# Reading a nanobody interface with UPF0122 protein G7059_06260

Let's begin with a phenylalanine. It sits on a helix of our target, the UPF0122 protein G7059_06260 from Erysipelothrix, and the CDR3 loop of a nanobody gathers around its ring.

Here is the target: MNIEKTIINNRLFDLYDTLLTEKQKEVFQYYYHDDLSYQEIADILGISRAAVFDNLSRTLSLLEDYELKLGCMALIDDLTYLENKEVDRILNDYTRRKL

And here is the starting nanobody: EVQLVESGGGLVQPGGSLRLSCAASGRYFSLLAMAWYRQAPGKGRELVAGIDSGGSTNYADSVKGRFTISRDNAKNTLYLQMNSLRPEDTAVYYCAAVDLDPDDDDYSDPSYFDYWGQGTLVTVSS

Predicted starting complex, target first:
Amino acid sequence: MNIEKTIINNRLFDLYDTLLTEKQKEVFQYYYHDDLSYQEIADILGISRAAVFDNLSRTLSLLEDYELKLGCMALIDDLTYLENKEVDRILNDYTRRKL
Amino acid sequence: EVQLVESGGGLVQPGGSLRLSCAASGRYFSLLAMAWYRQAPGKGRELVAGIDSGGSTNYADSVKGRFTISRDNAKNTLYLQMNSLRPEDTAVYYCAAVDLDPDDDDYSDPSYFDYWGQGTLVTVSS
């Protein structure tokens, strides 16, 4: 598993998950949080392995598109780079309230 | 959205070499799983080689030892080095990509790939 890929996808999910359907969130969480395989998820949901893959790949594409259009992750990174304690406190409050 | 553009095709003699490139636009190139496919006239698309986001590769049996897939994440570019070319390698070569790593057996099923280039023609003829 590519660690950088997992970190990026989880950050995008934390930012944008409210824009996803409940099924999209569920499949994402099974795969990335619970470490289940495509087949294990398919068995739980009663759908084909190809359908699980399709759901998850499209969810990742959506998260990347949201970031392309909205840039929230890029903004947070730029603000974090300032190393300002007041800005960091606001960012921490923002991410906690979002969840 | 990812856009893919292939280049490097052309006419080459049997036994010759070509290097194909696939330029990708968009963010997160390093997260894509990618593949080269080819389609000969009157035939379906078939896998040539695949590479996952971590760099693990797989190859069709017909090209093993002759073709090498690679990626340069800094340049957002996928490559196919083709050596010892044969007339049966004549085809339109397509770059394909998807935002999630398929299992190795899935690379041969084109329905797993969401993004496709327009193709570049390779002709191997004396």

That ring is the target's F53. Elsewhere on the site, the binder's CDR1 lies against target residues K5, I8 and E64. Each trial mutates the best design so far, which we call the parent, and is compared with it. All structures and binding changes here are computed, not measured.

## Trial 1: D101M and D103Y

Grafting D101M and D103Y onto the parent greatly loosens its predicted grip. In the parent, these CDR3 aspartates form salt bridges, D101 with the target's K5 and D103 with its R49. The variant has no reliable pose. Losing both charge pairs is a plausible cause, though we cannot divide the blame.

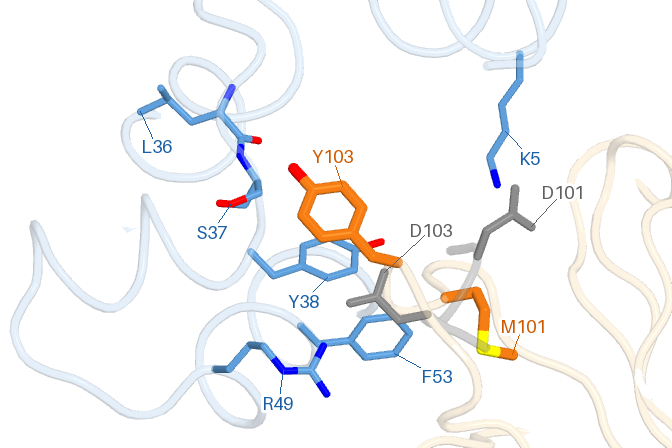
D101M and D103Y overlaid on the parent's pose near target K5, Y38 and R49, with old side chains gray, new ones orange and target residues blue. Dashes in these pictures mark polar contacts in a single prediction; the text counts only contacts that most of the models share.

## Trial 2: Y112Q

Y112Q sharply weakens predicted binding. This CDR3 tyrosine rests against the target's A50 and F53 and hydrogen-bonds to R49. With glutamine, the binder cannot be placed confidently. Glutamine can still make hydrogen bonds, so the likelier loss is nonpolar surface against F53.

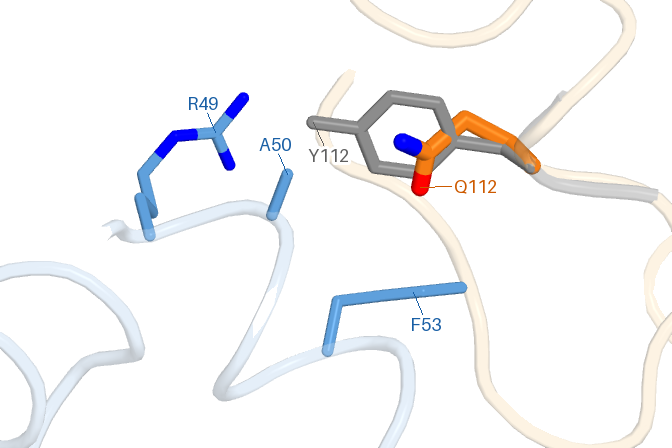
Y112Q on the parent's pose, beside target R49, A50 and F53.

## Trial 3: S53K

There is reason to expect that S53K makes binding much weaker. The binder's S53, in CDR2, only grazes the target's N2 and K5, yet the variant has no convincing pose. Perhaps a long, positive side chain is crowded here, or repelled by K5.

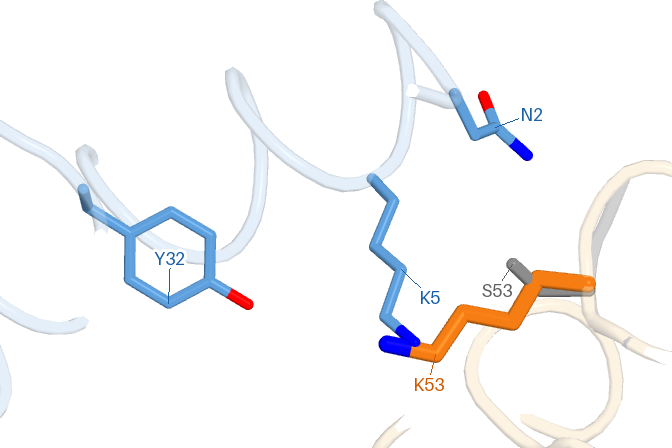
S53K on the parent's pose, near target N2, K5 and Y32.

## Trial 4: Y28F and D103Q

Predicted affinity for the Y28F and D103Q variant goes up. In CDR1, Y28 lies against the target's I8, E64 and M73, while phenylalanine, lacking the hydroxyl, settles against E64 and E67. In CDR3, position 103 trades its contact with target Y38 and its salt bridge to R49 for a hydrogen bond to that arginine. Either mutation could supply the gain, and we carry both forward.

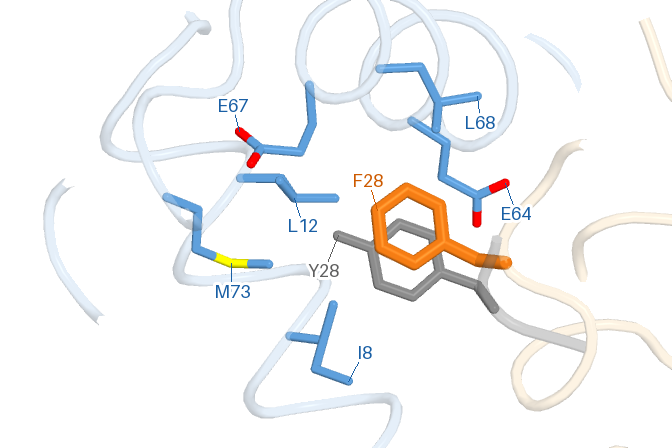
Y28F among target I8, E64, E67 and M73.

## Trial 5: F28Y and L100V

With F28Y and L100V, modelled binding falls far short of the parent's. The tyrosine keeps target E64 and E67 and adds M73. In CDR3, valine touches the same target residues as leucine: Y38, F53, L56, S57 and L60. The binder's D99 loses its hydrogen bond to target S61, but the contacts hardly explain so large a drop.

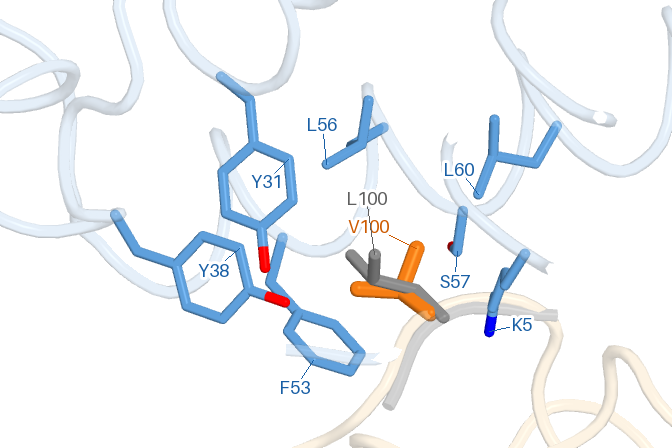
L100V facing target Y38, F53, L56, S57 and L60.

## Trial 6: L100A

Putting L100A into the parent loosens its computed grip considerably. Leucine reaches across the largely nonpolar patch from target Y38 to L60, whereas alanine offers only a methyl group, and no dependable pose emerges. This parent appears to need the leucine's packing.

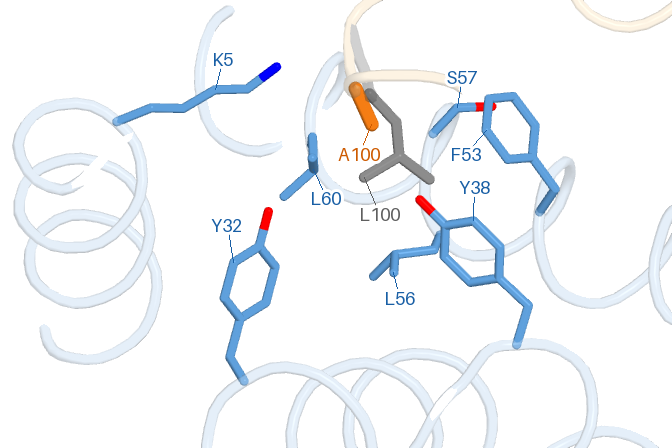
L100A on the parent's pose, facing target Y38, F53 and L60.

## Trial 7: D52S, L100A and D114Q

Together, D52S, L100A and D114Q strengthen predicted binding. Notice that this is the same alanine. It keeps target F53, L56 and S57 but gives up Y38 and L60, and the binder's D99 loses its bond to S61.

So its companions presumably compensate. Position 52, in CDR2, makes no lasting contact before or after. In CDR3, D114 hydrogen-bonds to target S57 but sits near the negative D54, while neutral glutamine just brushes S57 and S61. Relief of that repulsion is a reasonable guess, though no variant isolates it. All three mutations join the parent.

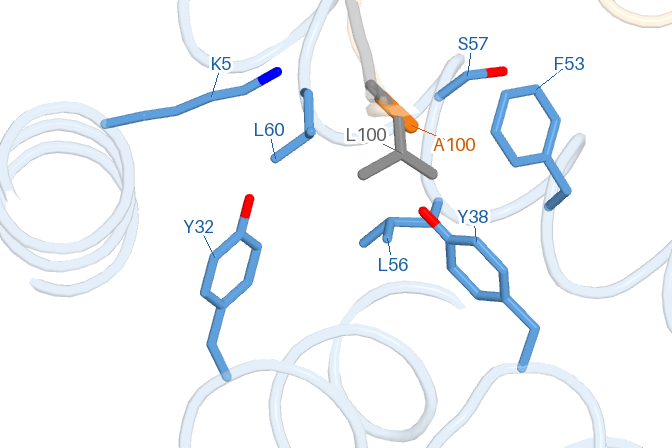
L100A beside target F53, L56 and S57.

## Trial 8: Q103E

We can expect Q103E to make binding far weaker. In this parent, Q103 leans on target Y38 and hydrogen-bonds to R49. You might think glutamate would pair nicely with that arginine, yet the variant finds no trustworthy pose. The contacts leave this unexplained.

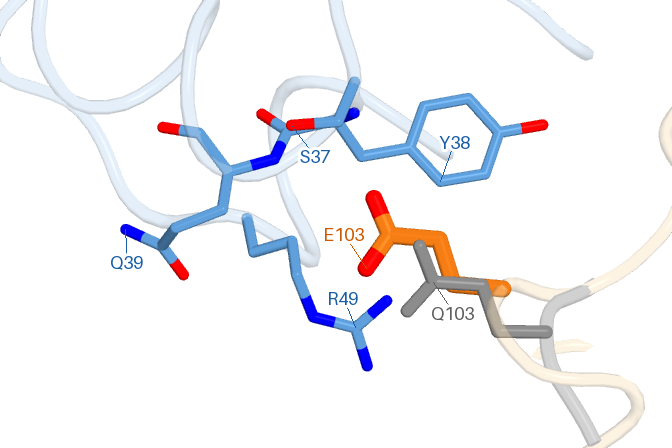
Q103E on the parent's pose, near target Y38 and R49.

## Trial 9: A100M, D101V and Q103W

Predicted affinity for the A100M, D101V and Q103W variant drops steeply. Valine cannot keep D101's salt bridge to target K5, while methionine adds bulk against F53 and tryptophan does so beside Y38 and R49. With the pose uncertain, lost charge pairing and crowding are both candidates.

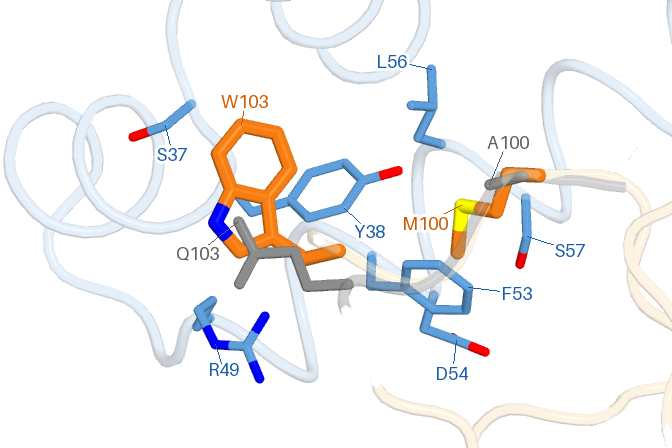
A100M and Q103W on the parent's pose, near target Y38, R49 and F53.

## Trial 10: R27F, L31V and Y115F

The R27F, L31V and Y115F variant badly underperforms the parent in modelled binding. In CDR1, R27 forms a salt bridge with target E67, and L31 nestles against K5 and I8. In CDR3, Y115 hydrogen-bonds to target S61. Phenylalanine side chains can make neither polar link, and valine has less reach, so any of these may explain why no clear pose appears.

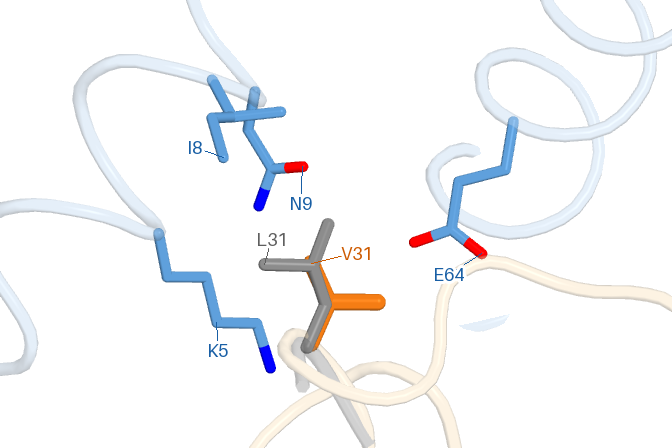
L31V on the parent's pose, beside target K5 and I8.

## Trial 11: F28D, L31M and Q114Y

Grafting F28D, L31M and Q114Y onto the parent greatly slackens its expected grip. By now, F28 touches target L12, E64, E67, L68 and M73. Aspartate would remove the ring and bring a negative charge toward those glutamates. That is a natural suspect, but the pose is unresolved, and the other mutations alter side chains facing target I8 and S57.

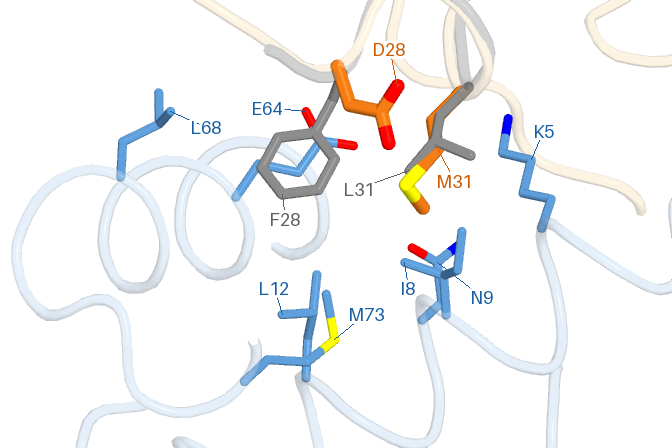
F28D and L31M on the parent's pose, near target K5, I8, L12 and E64.

## Trial 12: S53N, G54S and D99L

S53N, G54S and D99L severely weaken computed binding. In CDR2, S53 hydrogen-bonds to target N2, which G54 skims. D99 touches target S61 and makes a backbone hydrogen bond with K5. Leucine would remove its like-charge pairing with E64, yet no reliable pose results. Either the aspartate matters in another way, or CDR2 may have little room to grow.

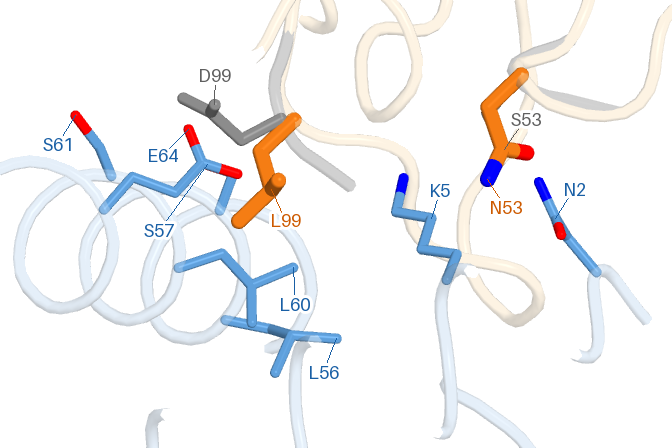
D99L and S53N on the parent's pose, near target N2, K5, S61 and E64.

## Trial 13: R27Y and F28I

There is reason to expect much weaker binding from R27Y and F28I. The salt bridge to target E67 goes, as does the ring's packing around L12 and E64, and neither new residue holds a contact. The binder shifts, and its Y112 loses the hydrogen bond to target R49. This suggests that CDR1 helps position the whole nanobody.

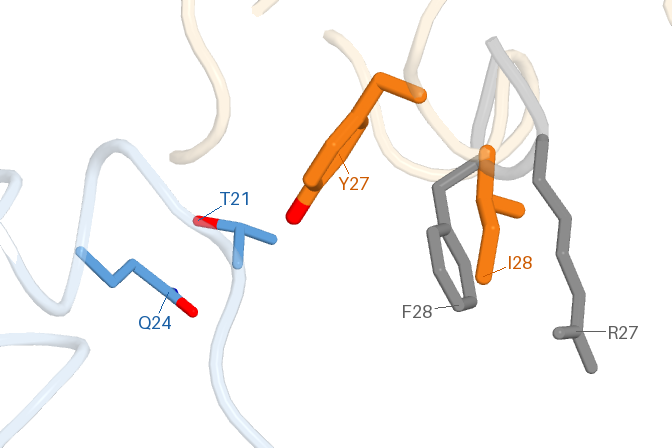
R27Y and F28I, with the parent laid onto the new pose, near target T21 and Q24.

## Trial 14: Y112M

Predicted affinity for the Y112M variant rises. Methionine stays against target F53 while giving up A50 and the hydrogen bond to R49. Elsewhere, the binder's D101 gains packing against target K5, Q114 gains a hydrogen bond to the backbone of S57, and Q103 leaves Y38.

Recall that glutamine fared poorly here, in an earlier parent. Nonpolar contact with F53 seems to be what counts, and a flexible methionine may let the loop settle. We carry Y112M forward.

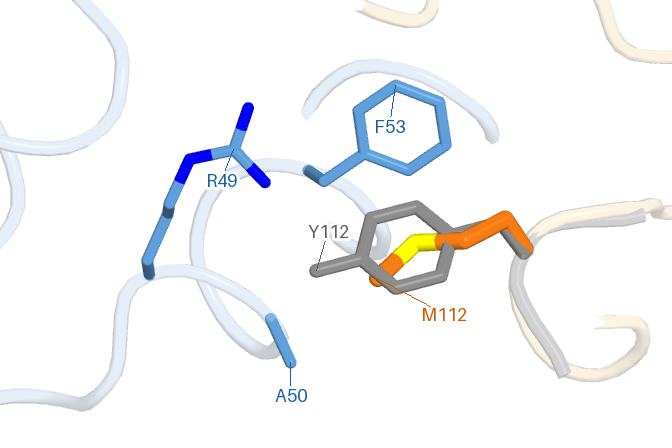
Y112M beside target R49, A50 and F53.

## Trial 15: R27T, L31P and M112F

The R27T, L31P and M112F variant's predicted binding lags far behind the parent's. R27 no longer has a stable contact to lose. L31, however, makes a backbone hydrogen bond with target K5, which proline could disturb, and phenylalanine puts a rigid ring against F53. We get no firm pose and cannot separate these effects.

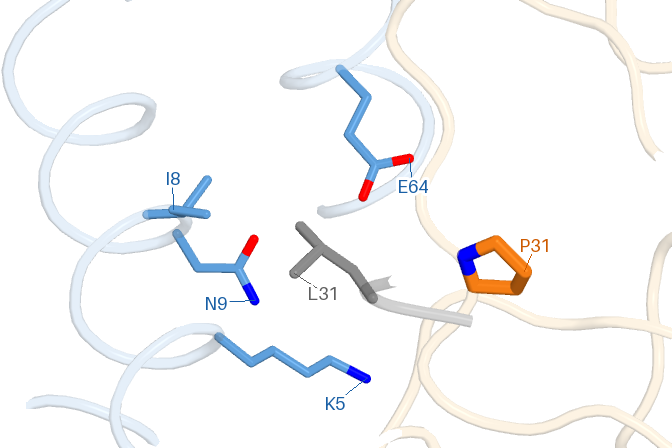
L31P on the parent's pose, near target K5, I8 and N9.

## Trial 16: D99K, S111A and M112Y

Adding D99K, S111A and M112Y to the parent loosens its modelled grip drastically. Position 99 loses target K5, L60 and S61, position 112 loses F53, and position 111 has no steady partner either way. Tyrosine served at 112 in earlier parents, so suspicion leans toward the charge reversal, which might repel K5.

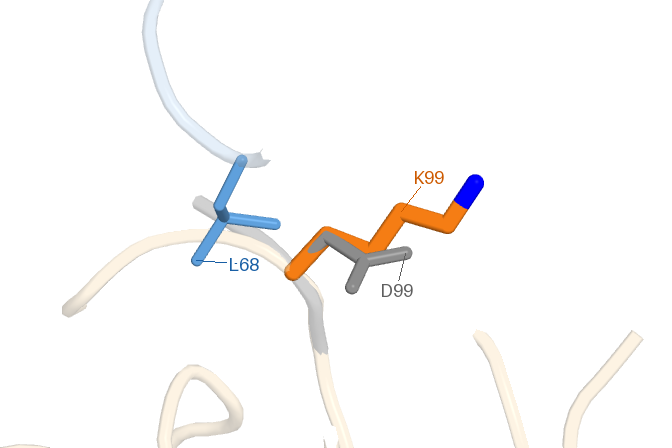
D99K, with the parent laid onto the new pose, near target L68.

## Trial 17: Q103E, M112Y and Q114D

Q103E, M112Y and Q114D greatly weaken predicted binding. In the parent, Q103 hardly reaches target R49, M112 covers F53, and Q114 bonds to the backbone of S57. The variant has no credible pose. Aspartate would restore a negative charge near target D54, but Q103E was already costly alone and may be enough.

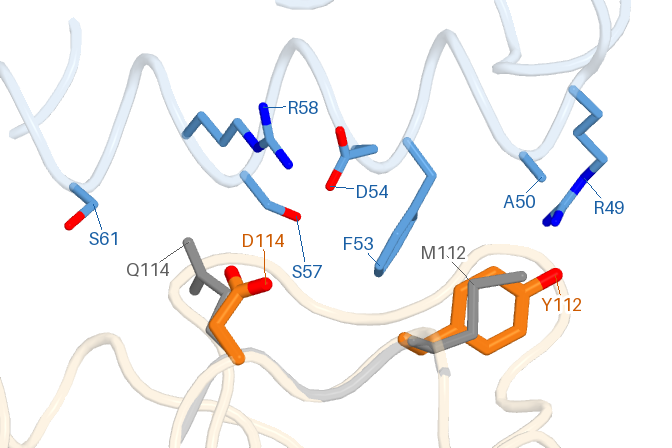
Q114D and M112Y on the parent's pose, near target F53, D54 and S57.

## Trial 18: F28R and D101I

We have reason to expect that F28R and D101I make binding far weaker. Arginine brings charge to where F28 meets the target's nonpolar I8 and L12. Isoleucine removes the carboxylate of D101, a residue that pairs with target K5 and hydrogen-bonds to Y31. Either could explain why the binder has no assured placement.

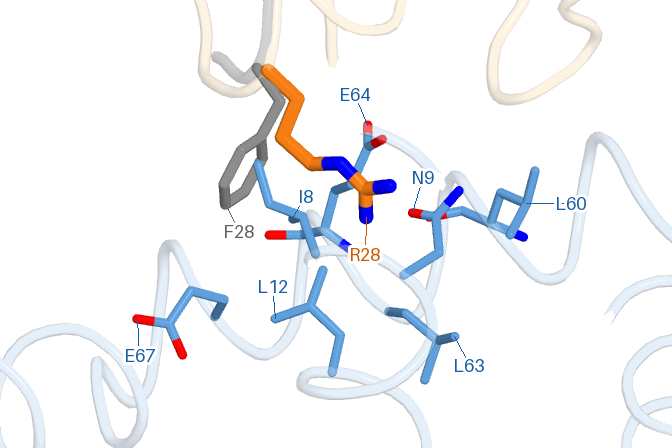
F28R on the parent's pose, among target I8, L12, E64 and E67.

## What this target wants from a binder

The best design is the variant from trial 14, carrying Y28F, D52S, L100A, D103Q, Y112M and D114Q. It is predicted to bind far better than the start, with a confidently modelled interface.

Here is its sequence: EVQLVESGGGLVQPGGSLRLSCAASGRFFSLLAMAWYRQAPGKGRELVAGISSGGSTNYADSVKGRFTISRDNAKNTLYLQMNSLRPEDTAVYYCAAVDADPQDDDYSDPSMFQYWGQGTLVTVSS

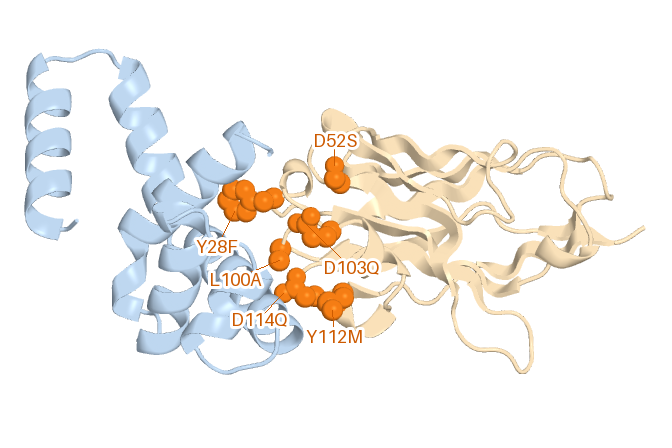
The whole final complex, with the target pale blue, the binder pale orange and side chains that differ from the start as orange spheres.

So we return to the target's F53. The predictions favor nonpolar cover for it, supplied by the binder's V98, A100, P102 and M112. Methionine is preferred at 112, while alanine at 100 is favored only alongside D52S and D114Q. In CDR1, they favor phenylalanine at 28 against target I8, L12, E64 and E67, and leucine at 31 against K5 and I8.

Around that packing, the favored design keeps its polar links: D101 to target K5, Y31 and Y38, D106 to R49, S53 to N2, and Y115 to S61. It retains aspartate at 99, despite the nearby target E64, and has neutral glutamines at 103 and 114.

What should we avoid? The predictions argue most directly against lysine at binder position 53, glutamate at 103 and glutamine at 112. More tentatively, because these came with other mutations, they disfavor removing the aspartate at 99 or 101, replacing the leucine at 31, or giving up the ring at 28.